Designing a minibinder against a bacterial helicase

The site on this bacterial helicase poses a mixed chemical problem. Charged side chains, hydrophobic side chains and loop backbone all lie on one surface, and a binder must replace the water around each with a suitable partner.

The target sequence is: MNRKIVLDLETQKELSEVGGHQNLHLLKVSVVGIYDYSDGKYKAFEEKEIPQLEEILREASLIIGFNHKRFDFPVLQPYLSLDLGEVPYLDIMEEFVKARAHRIGLDNLARATLGEGKSGSGLEALRLYRIGDMQRLKDYCLDDVRLTKELYEYGIKNKRLYYTSHSLFAMGKETISVSWA

The starting minibinder, of 65 residues, is: MNFLDLSEEEMKELKKSIRLELYDNDEEIFGNLSDDQLNKVHEKVAFALDVLFAEYLIQKRKREQ

A model of the two together, with the target as the first chain:
Amino acid sequence: MNRKIVLDLETQKELSEVGGHQNLHLLKVSVVGIYDYSDGKYKAFEEKEIPQLEEILREASLIIGFNHKRFDFPVLQPYLSLDLGEVPYLDIMEEFVKARAHRIGLDNLARATLGEGKSGSGLEALRLYRIGDMQRLKDYCLDDVRLTKELYEYGIKNKRLYYTSHSLFAMGKETISVSWA
Amino acid sequence: MNFLDLSEEEMKELKKSIRLELYDNDEEIFGNLSDDQLNKVHEKVAFALDVLFAEYLIQKRKREQ
Repeated sequence: MNRKIVLDLETQKELSEVGGHQNLHLLKVSVVGIYDYSDGKYKAFEEKEIPQLEEILREASLIIGFNHKRFDFPVLQPYLSLDLGEVPYLDIMEEFVKARAHRIGLDNLARATLGEGKSGSGLEALRLYRIGDMQRLKDYCLDDVRLTKELYEYGIKNKRLYYTSHSLFAMGKETISVSWA
Repeated sequence: MNFLDLSEEEMKELKKSIRLELYDNDEEIFGNLSDDQLNKVHEKVAFALDVLFAEYLIQKRKREQ
């Protein structure tokens, strides 16, 4: 089965609360958002619903995300018996680094490529979780899933993404080439 | 071999190598920085390497005069 999944998550805690990137497993999930290509639907899972998410991930042929190999996977892994390290992935941040050898933000790529950026910040997601507004938290998370999905689809169709460079030699809108399947 | 003996292609590969070394180690070295802060560190390092590359180009042209 060829089941592609776009994935993003939000956390209950911020990095400063857990002592940094060495302790991503301590951040805890507030919500996981996905786009499931098998049925064309966006889906959201609260922490207690991760067992249902795991059933989908066991069938995943590819997990698409943004910086998810280095961030979302370590945060999510403690909830799963599945080893996420065994599942094929496409990380758009990693693909950008392969081309330009530096990090880039999702908002930068989305604005330059799609003409629209993120609707909120990680601080807003934490606030929504803390006040218990789970519906708005899900909507926020799924908007980032949508941007990631649209970047993936743009790259598939056009074989490139755009970004805004602050380089001394190339200030402004630049491209990277991608060869995704 | 001095720095000016490197070809332009070799200098570009050196810049890329330095940037990748940062990416491979940034979370360990800067473990408490947010993603936005790490992105900023990368931006600053990339700019500094561009400044050095500009100076390399200037000095290479002077040597070829």

All structures and binding outcomes here are computed predictions, not laboratory measurements. The binder meets the target with two helices and their connecting loop. Each step makes substitutions in the working design, the best binder so far, and only improvements are carried forward. Residues belong to the binder unless marked as the target's.

The D26E+D50V substitutions greatly reduce predicted affinity, and the variant cannot be placed reliably. Beforehand, D26 in the first helix forms a salt bridge with target R70, while D50 in the second hydrogen-bonds to target S167 and the backbone of target L168. Glutamate preserves the charge, but valine's side chain cannot hydrogen-bond, making it the likelier culprit.

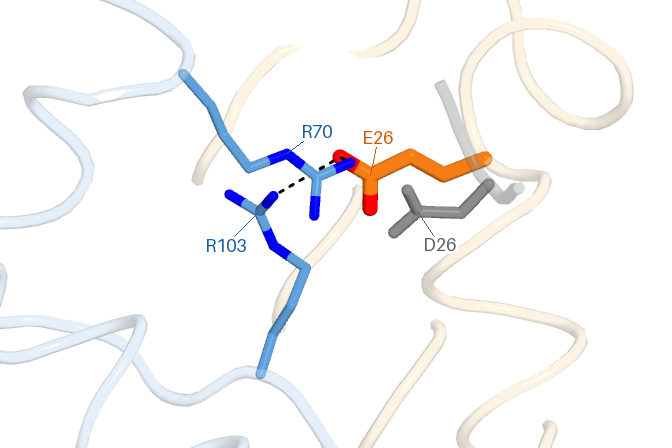
D26E is shown near target R70 and R103, with the old side chain gray, the new one orange and target residues blue. In every panel, a dashed line is a polar contact in that particular model; the text goes by what most predictions agree on, which may be fewer bonds.

The predicted outcome for F30I+L33P is a loss. Both loop positions originally just graze target H21. P33 gains a backbone hydrogen bond to that histidine, but I30 makes no lasting contact and G31 loses its bonds to it, suggesting an unfavorable rearrangement of the loop.

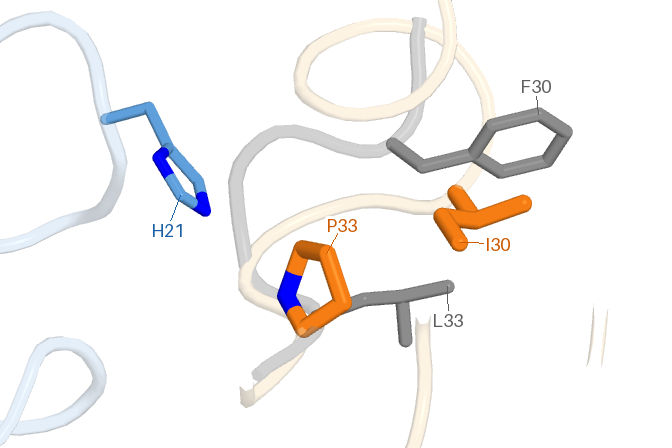
L33P and F30I are shown with target H21.

The modelled interaction of the F3L+L38I variant loses strength. Position 3 has no persistent target contact in either form, and position 38, in the second helix, rests against target R103 either way. D26 even gains a salt bridge to that arginine, so the contacts leave this loss unexplained.

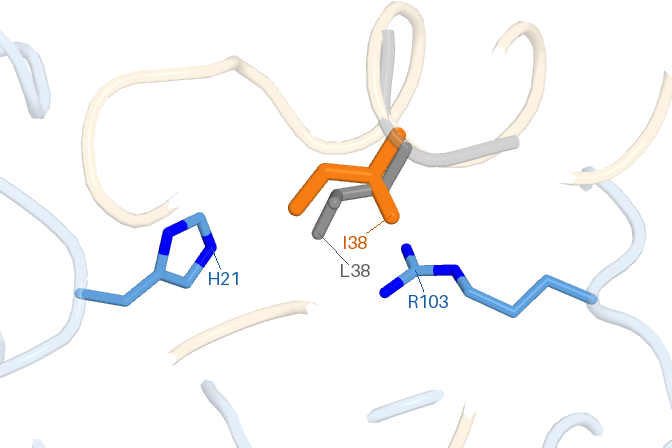
L38I is shown with target H21 and R103.

The E27D+H42Q substitutions reduce expected affinity. In the first helix, the shorter D27 still touches target H21 but loses the salt bridge to target R70. In the second, Q42 stays against target R103 but lacks the histidine's hydrogen bond to that residue's backbone and its contact with target H102. Either change could be responsible.

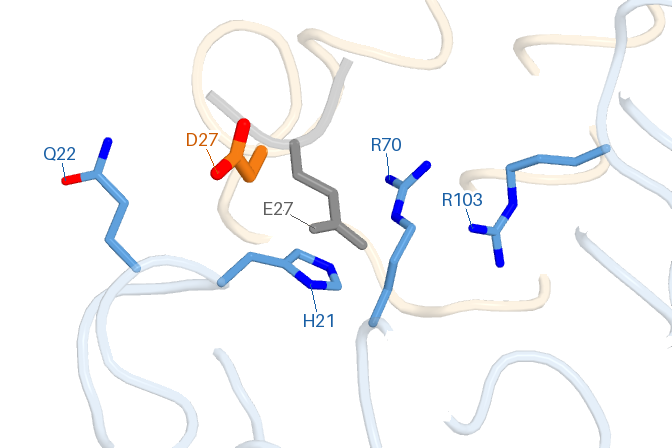
E27D is shown among target H21, Q22, R70 and R103.

For R19D+D26Q, the computed outcome is a large loss, with no dependable binding arrangement. In the working design, R19 of the first helix lies against target A101 and D26 pairs with target R70. Aspartate offers less packing surface than arginine, and glutamine has no charge, so both contacts may suffer.

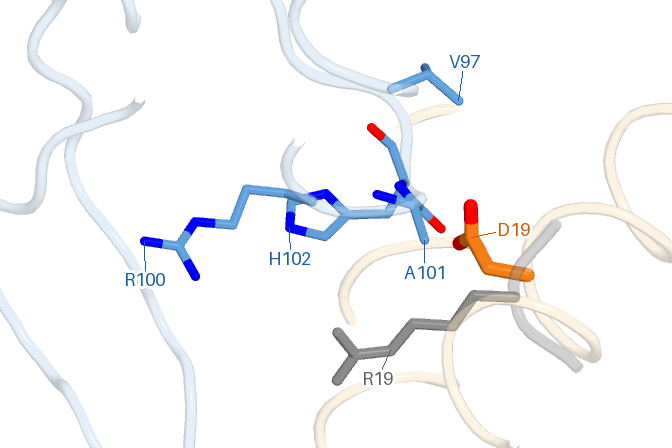
R19D is overlaid on the earlier pose, near target V97, R100, A101 and H102.

The E27Q+H42F interaction is predicted to lose much of its strength, and its geometry becomes uncertain. Glutamine removes the charge that pairs with target R70, while phenylalanine keeps a ring but cannot hydrogen-bond to the backbone of target R103. Similar shape apparently does not replace polar chemistry in at least one of these places.

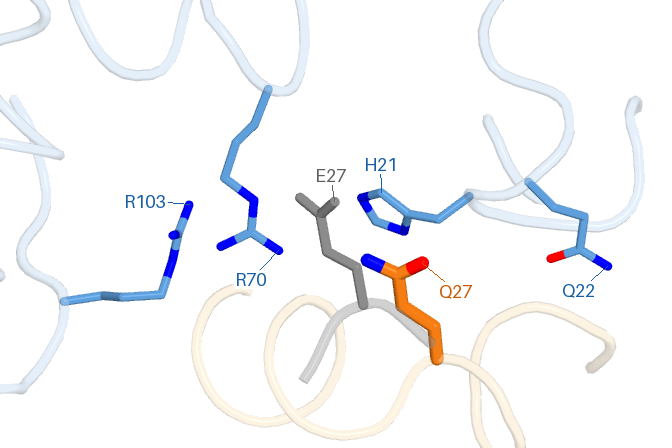
E27Q is shown with target H21, Q22, R70 and R103.

The R19M+H42G substitutions sharply reduce predicted affinity, leaving no trustworthy model of the complex. Methionine could plausibly cover target A101 as arginine does. Glycine, however, removes the side chain that engages target H102 and R103, and it may also loosen the helix.

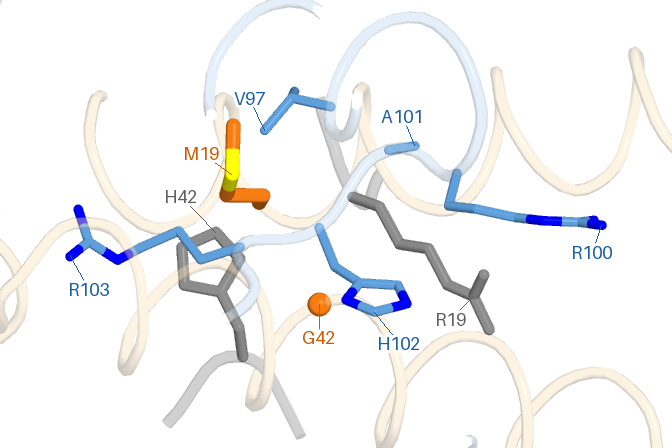
H42G and R19M are overlaid on the earlier pose, beside target A101, H102 and R103.

The modelled outcome for Y23D+D35Y is a large loss, and the binder finds no convincing placement. Y23, in the first helix, normally hydrogen-bonds to target R70 and nestles among target R70, V97 and R103. D35, in the second, forms a salt bridge with target R103. Exchanging ring and acid preserves composition but probably puts each where it fits poorly.

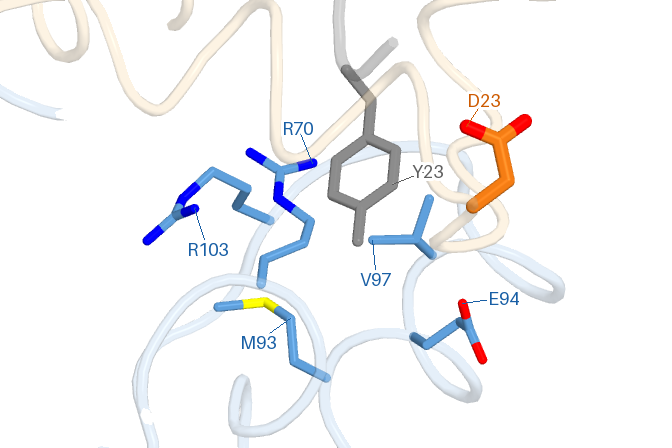
Y23D is overlaid on the earlier pose, among target R70, V97 and R103.

The S34M+D50W variant loses a great deal of computed binding strength and cannot be positioned with confidence. Loop residue S34 only brushes target L15, whereas D50 engages the target's S167 to F169 loop. Tryptophan is bulky and cannot accept hydrogen bonds as a carboxylate does, so suspicion again falls on position 50.

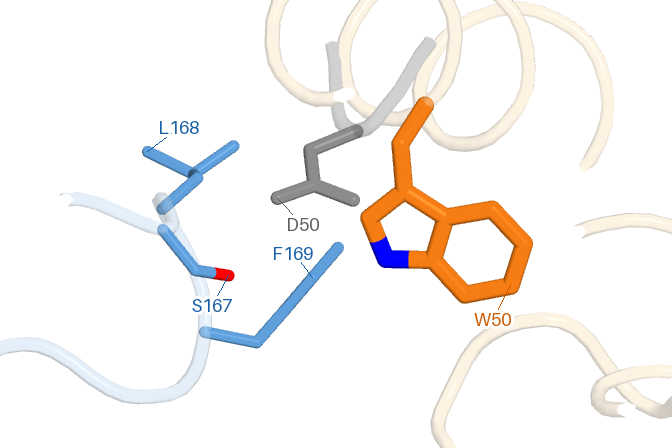
D50W is overlaid on the earlier pose, beside target S167, L168 and F169.

The L20D+F53E substitutions reduce predicted affinity. In the first helix, D20 keeps little of leucine's contact with target A101. In the second, E53 still meets target F169, but with an acid in place of a ring. Setting charges against these nonpolar partners is a likely cost.

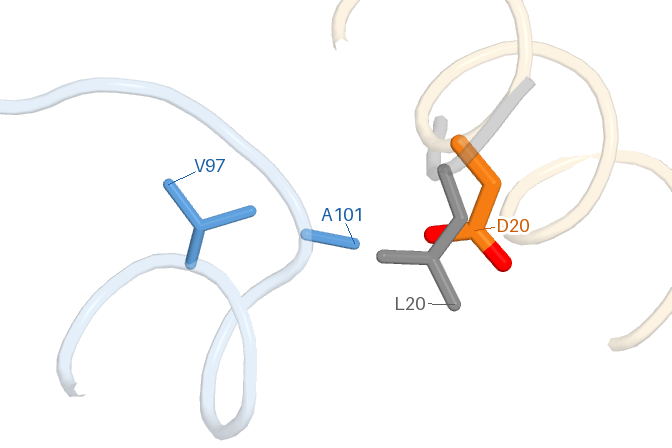
L20D is shown with target V97 and A101.

The expected outcome for G31P+A54L is a gain, and both substitutions enter the working design. In the loop, P31 keeps the backbone-to-backbone hydrogen bond with target H21, though glycine's other bond to it disappears. In the second helix, L54 reaches target L168 as well as target F169, which alanine already touches. A stiffer loop, broader hydrophobic contact or both may help.

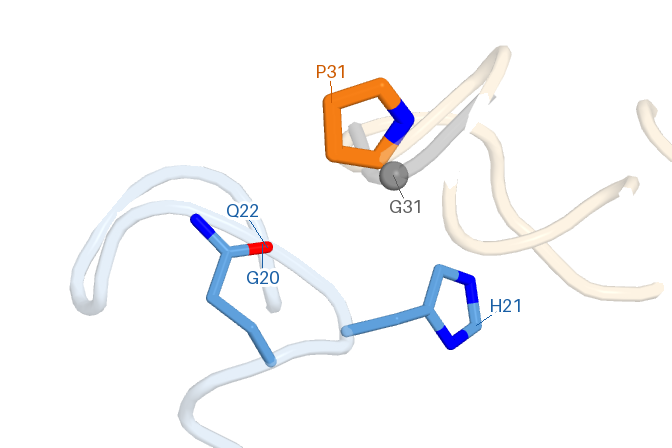
G31P is shown with target G20, H21 and Q22.

The predicted interaction of the K16R+N32F variant gains strength, and this pair is also kept. Where K16 in the first helix only skims the surface, R16 hydrogen-bonds to the backbone of target K98 and rests on target A101. In the loop, F32 trades asparagine's hydrogen bond to the backbone of target G20 for packing across target S16, G19 and G20. Glycines leave their backbone accessible, which may suit a flat ring.

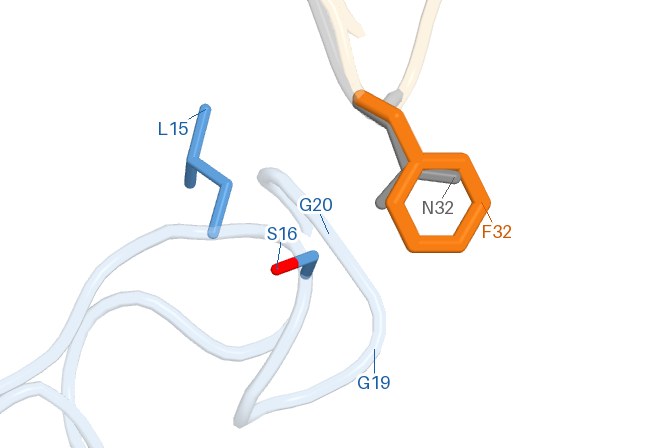
N32F is shown with target L15, S16, G19 and G20.

The E27G+F47M substitutions reduce modelled affinity. Glycine loses the salt bridge to target R70 and most contact with target H21. In the second helix, M47 gives up phenylalanine's packing against target L168 and merely grazes target H166. L54 also leaves target L168. New contacts, from V51 to that leucine and from D26 to target R103, apparently do not compensate.

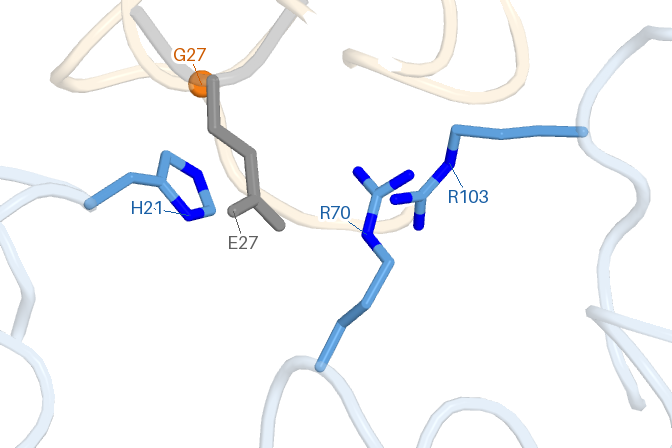
E27G is shown with target H21, R70 and R103.

For D26E+A46I, the computed outcome is a gain, and both substitutions are carried forward. The longer E26 forms salt bridges with target R70 and R103, where D26 pairs only with the former. In the second helix, I46 fits against target H102 and S167, where alanine makes no stable contact. R19 gains a hydrogen bond to the backbone of target R100, although hydrogen bonds from the D35 backbone to target R103 and from E43 to target H166 lapse, as does L54's contact with target L168. Since D26E is tolerated here, D50V looks more responsible for the first step's loss.

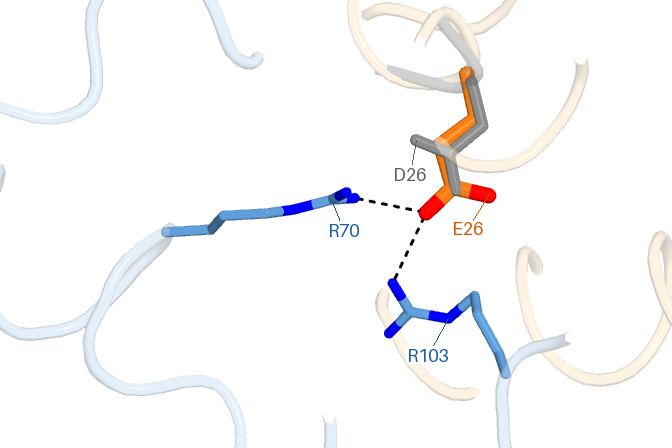
D26E is shown with target R70 and R103.

The Y23F+D50N interaction is predicted to be far weaker than the working design's, and the binder shifts to a different pose. F23 leaves target R70, V97 and R103 for target E14, L15 and F71, while N50 keeps no hold on the target's S167 to F169 loop. Both changes look conservative, yet the tyrosine hydroxyl, the aspartate charge or both seem to help position the binder.

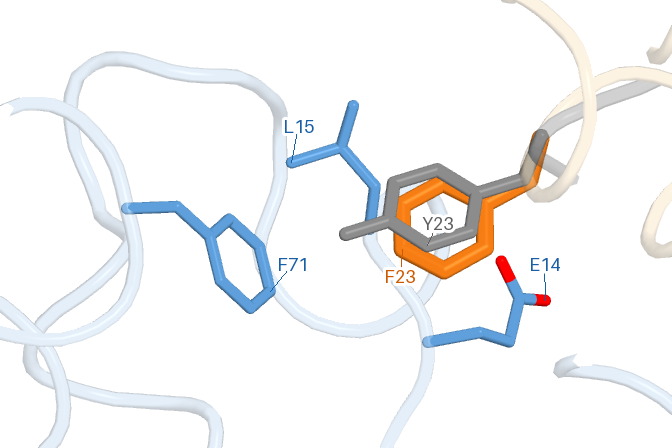
Y23F is shown near target E14, L15 and F71, with the old binder overlaid on the new pose.

The N39R+F53D substitutions greatly reduce expected affinity. In the second helix, R39 loses asparagine's hydrogen bond to target R103 and scarcely reaches target G105. D53 remains against target F169, and F32 loses contact with target S16. Repulsion between arginines and an acid facing a hydrophobic ring are both plausible causes.

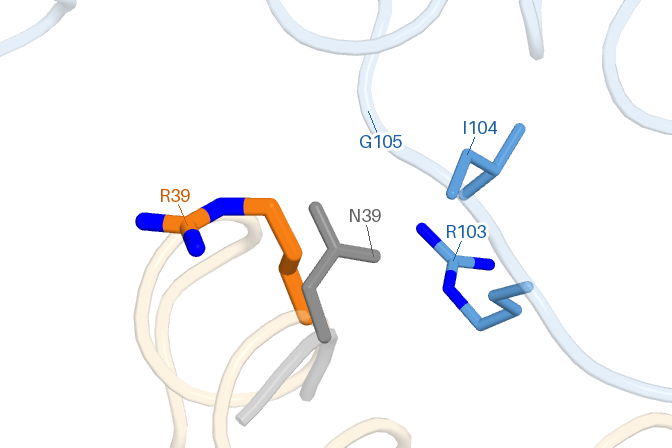
N39R is shown with target R103, I104 and G105.

The best design overall carries K16R+D26E+G31P+N32F+A46I+A54L. It is predicted to bind far better than the start, with a confidently modelled interface.

Its sequence is: MNFLDLSEEEMKELKRSIRLELYDNEEEIFPFLSDDQLNKVHEKVIFALDVLFLEYLIQKRKREQ

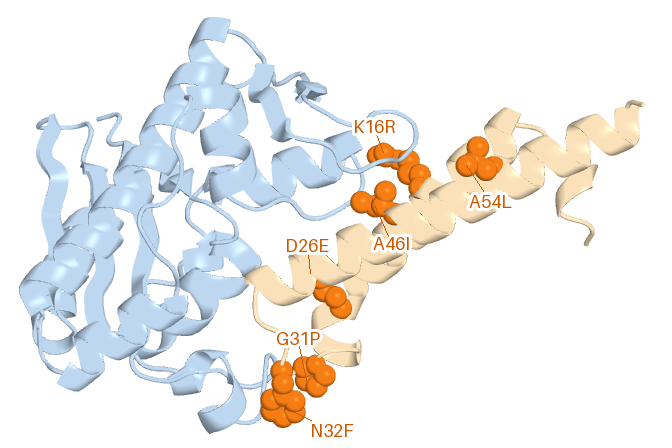
The final complex is shown with the target pale blue, the binder pale orange and side chains that differ from the start as orange spheres.

The predictions favor a binder built around target R70 and R103, with glutamates at 26 and 27, aspartate at 35, tyrosine at 23, leucine at 38, and hydrogen-bonding N39 and H42. At the target's S167 to F169 loop, they favor the carboxylate of D50 amid hydrophobic I46, F47, F53 and L54. R16, R19 and L20 cover target A101, with the arginines bonding to nearby target backbone, while P31 and an aromatic residue at 32 suit the target's G19 to H21 loop.

Because the substitutions come in pairs, these individual preferences remain inferences. The predictions argue against replacing Y23, H42 or D50, even conservatively, against shortening or neutralizing E27, against acids at 19, 20 or 53, and against a positive charge at 39.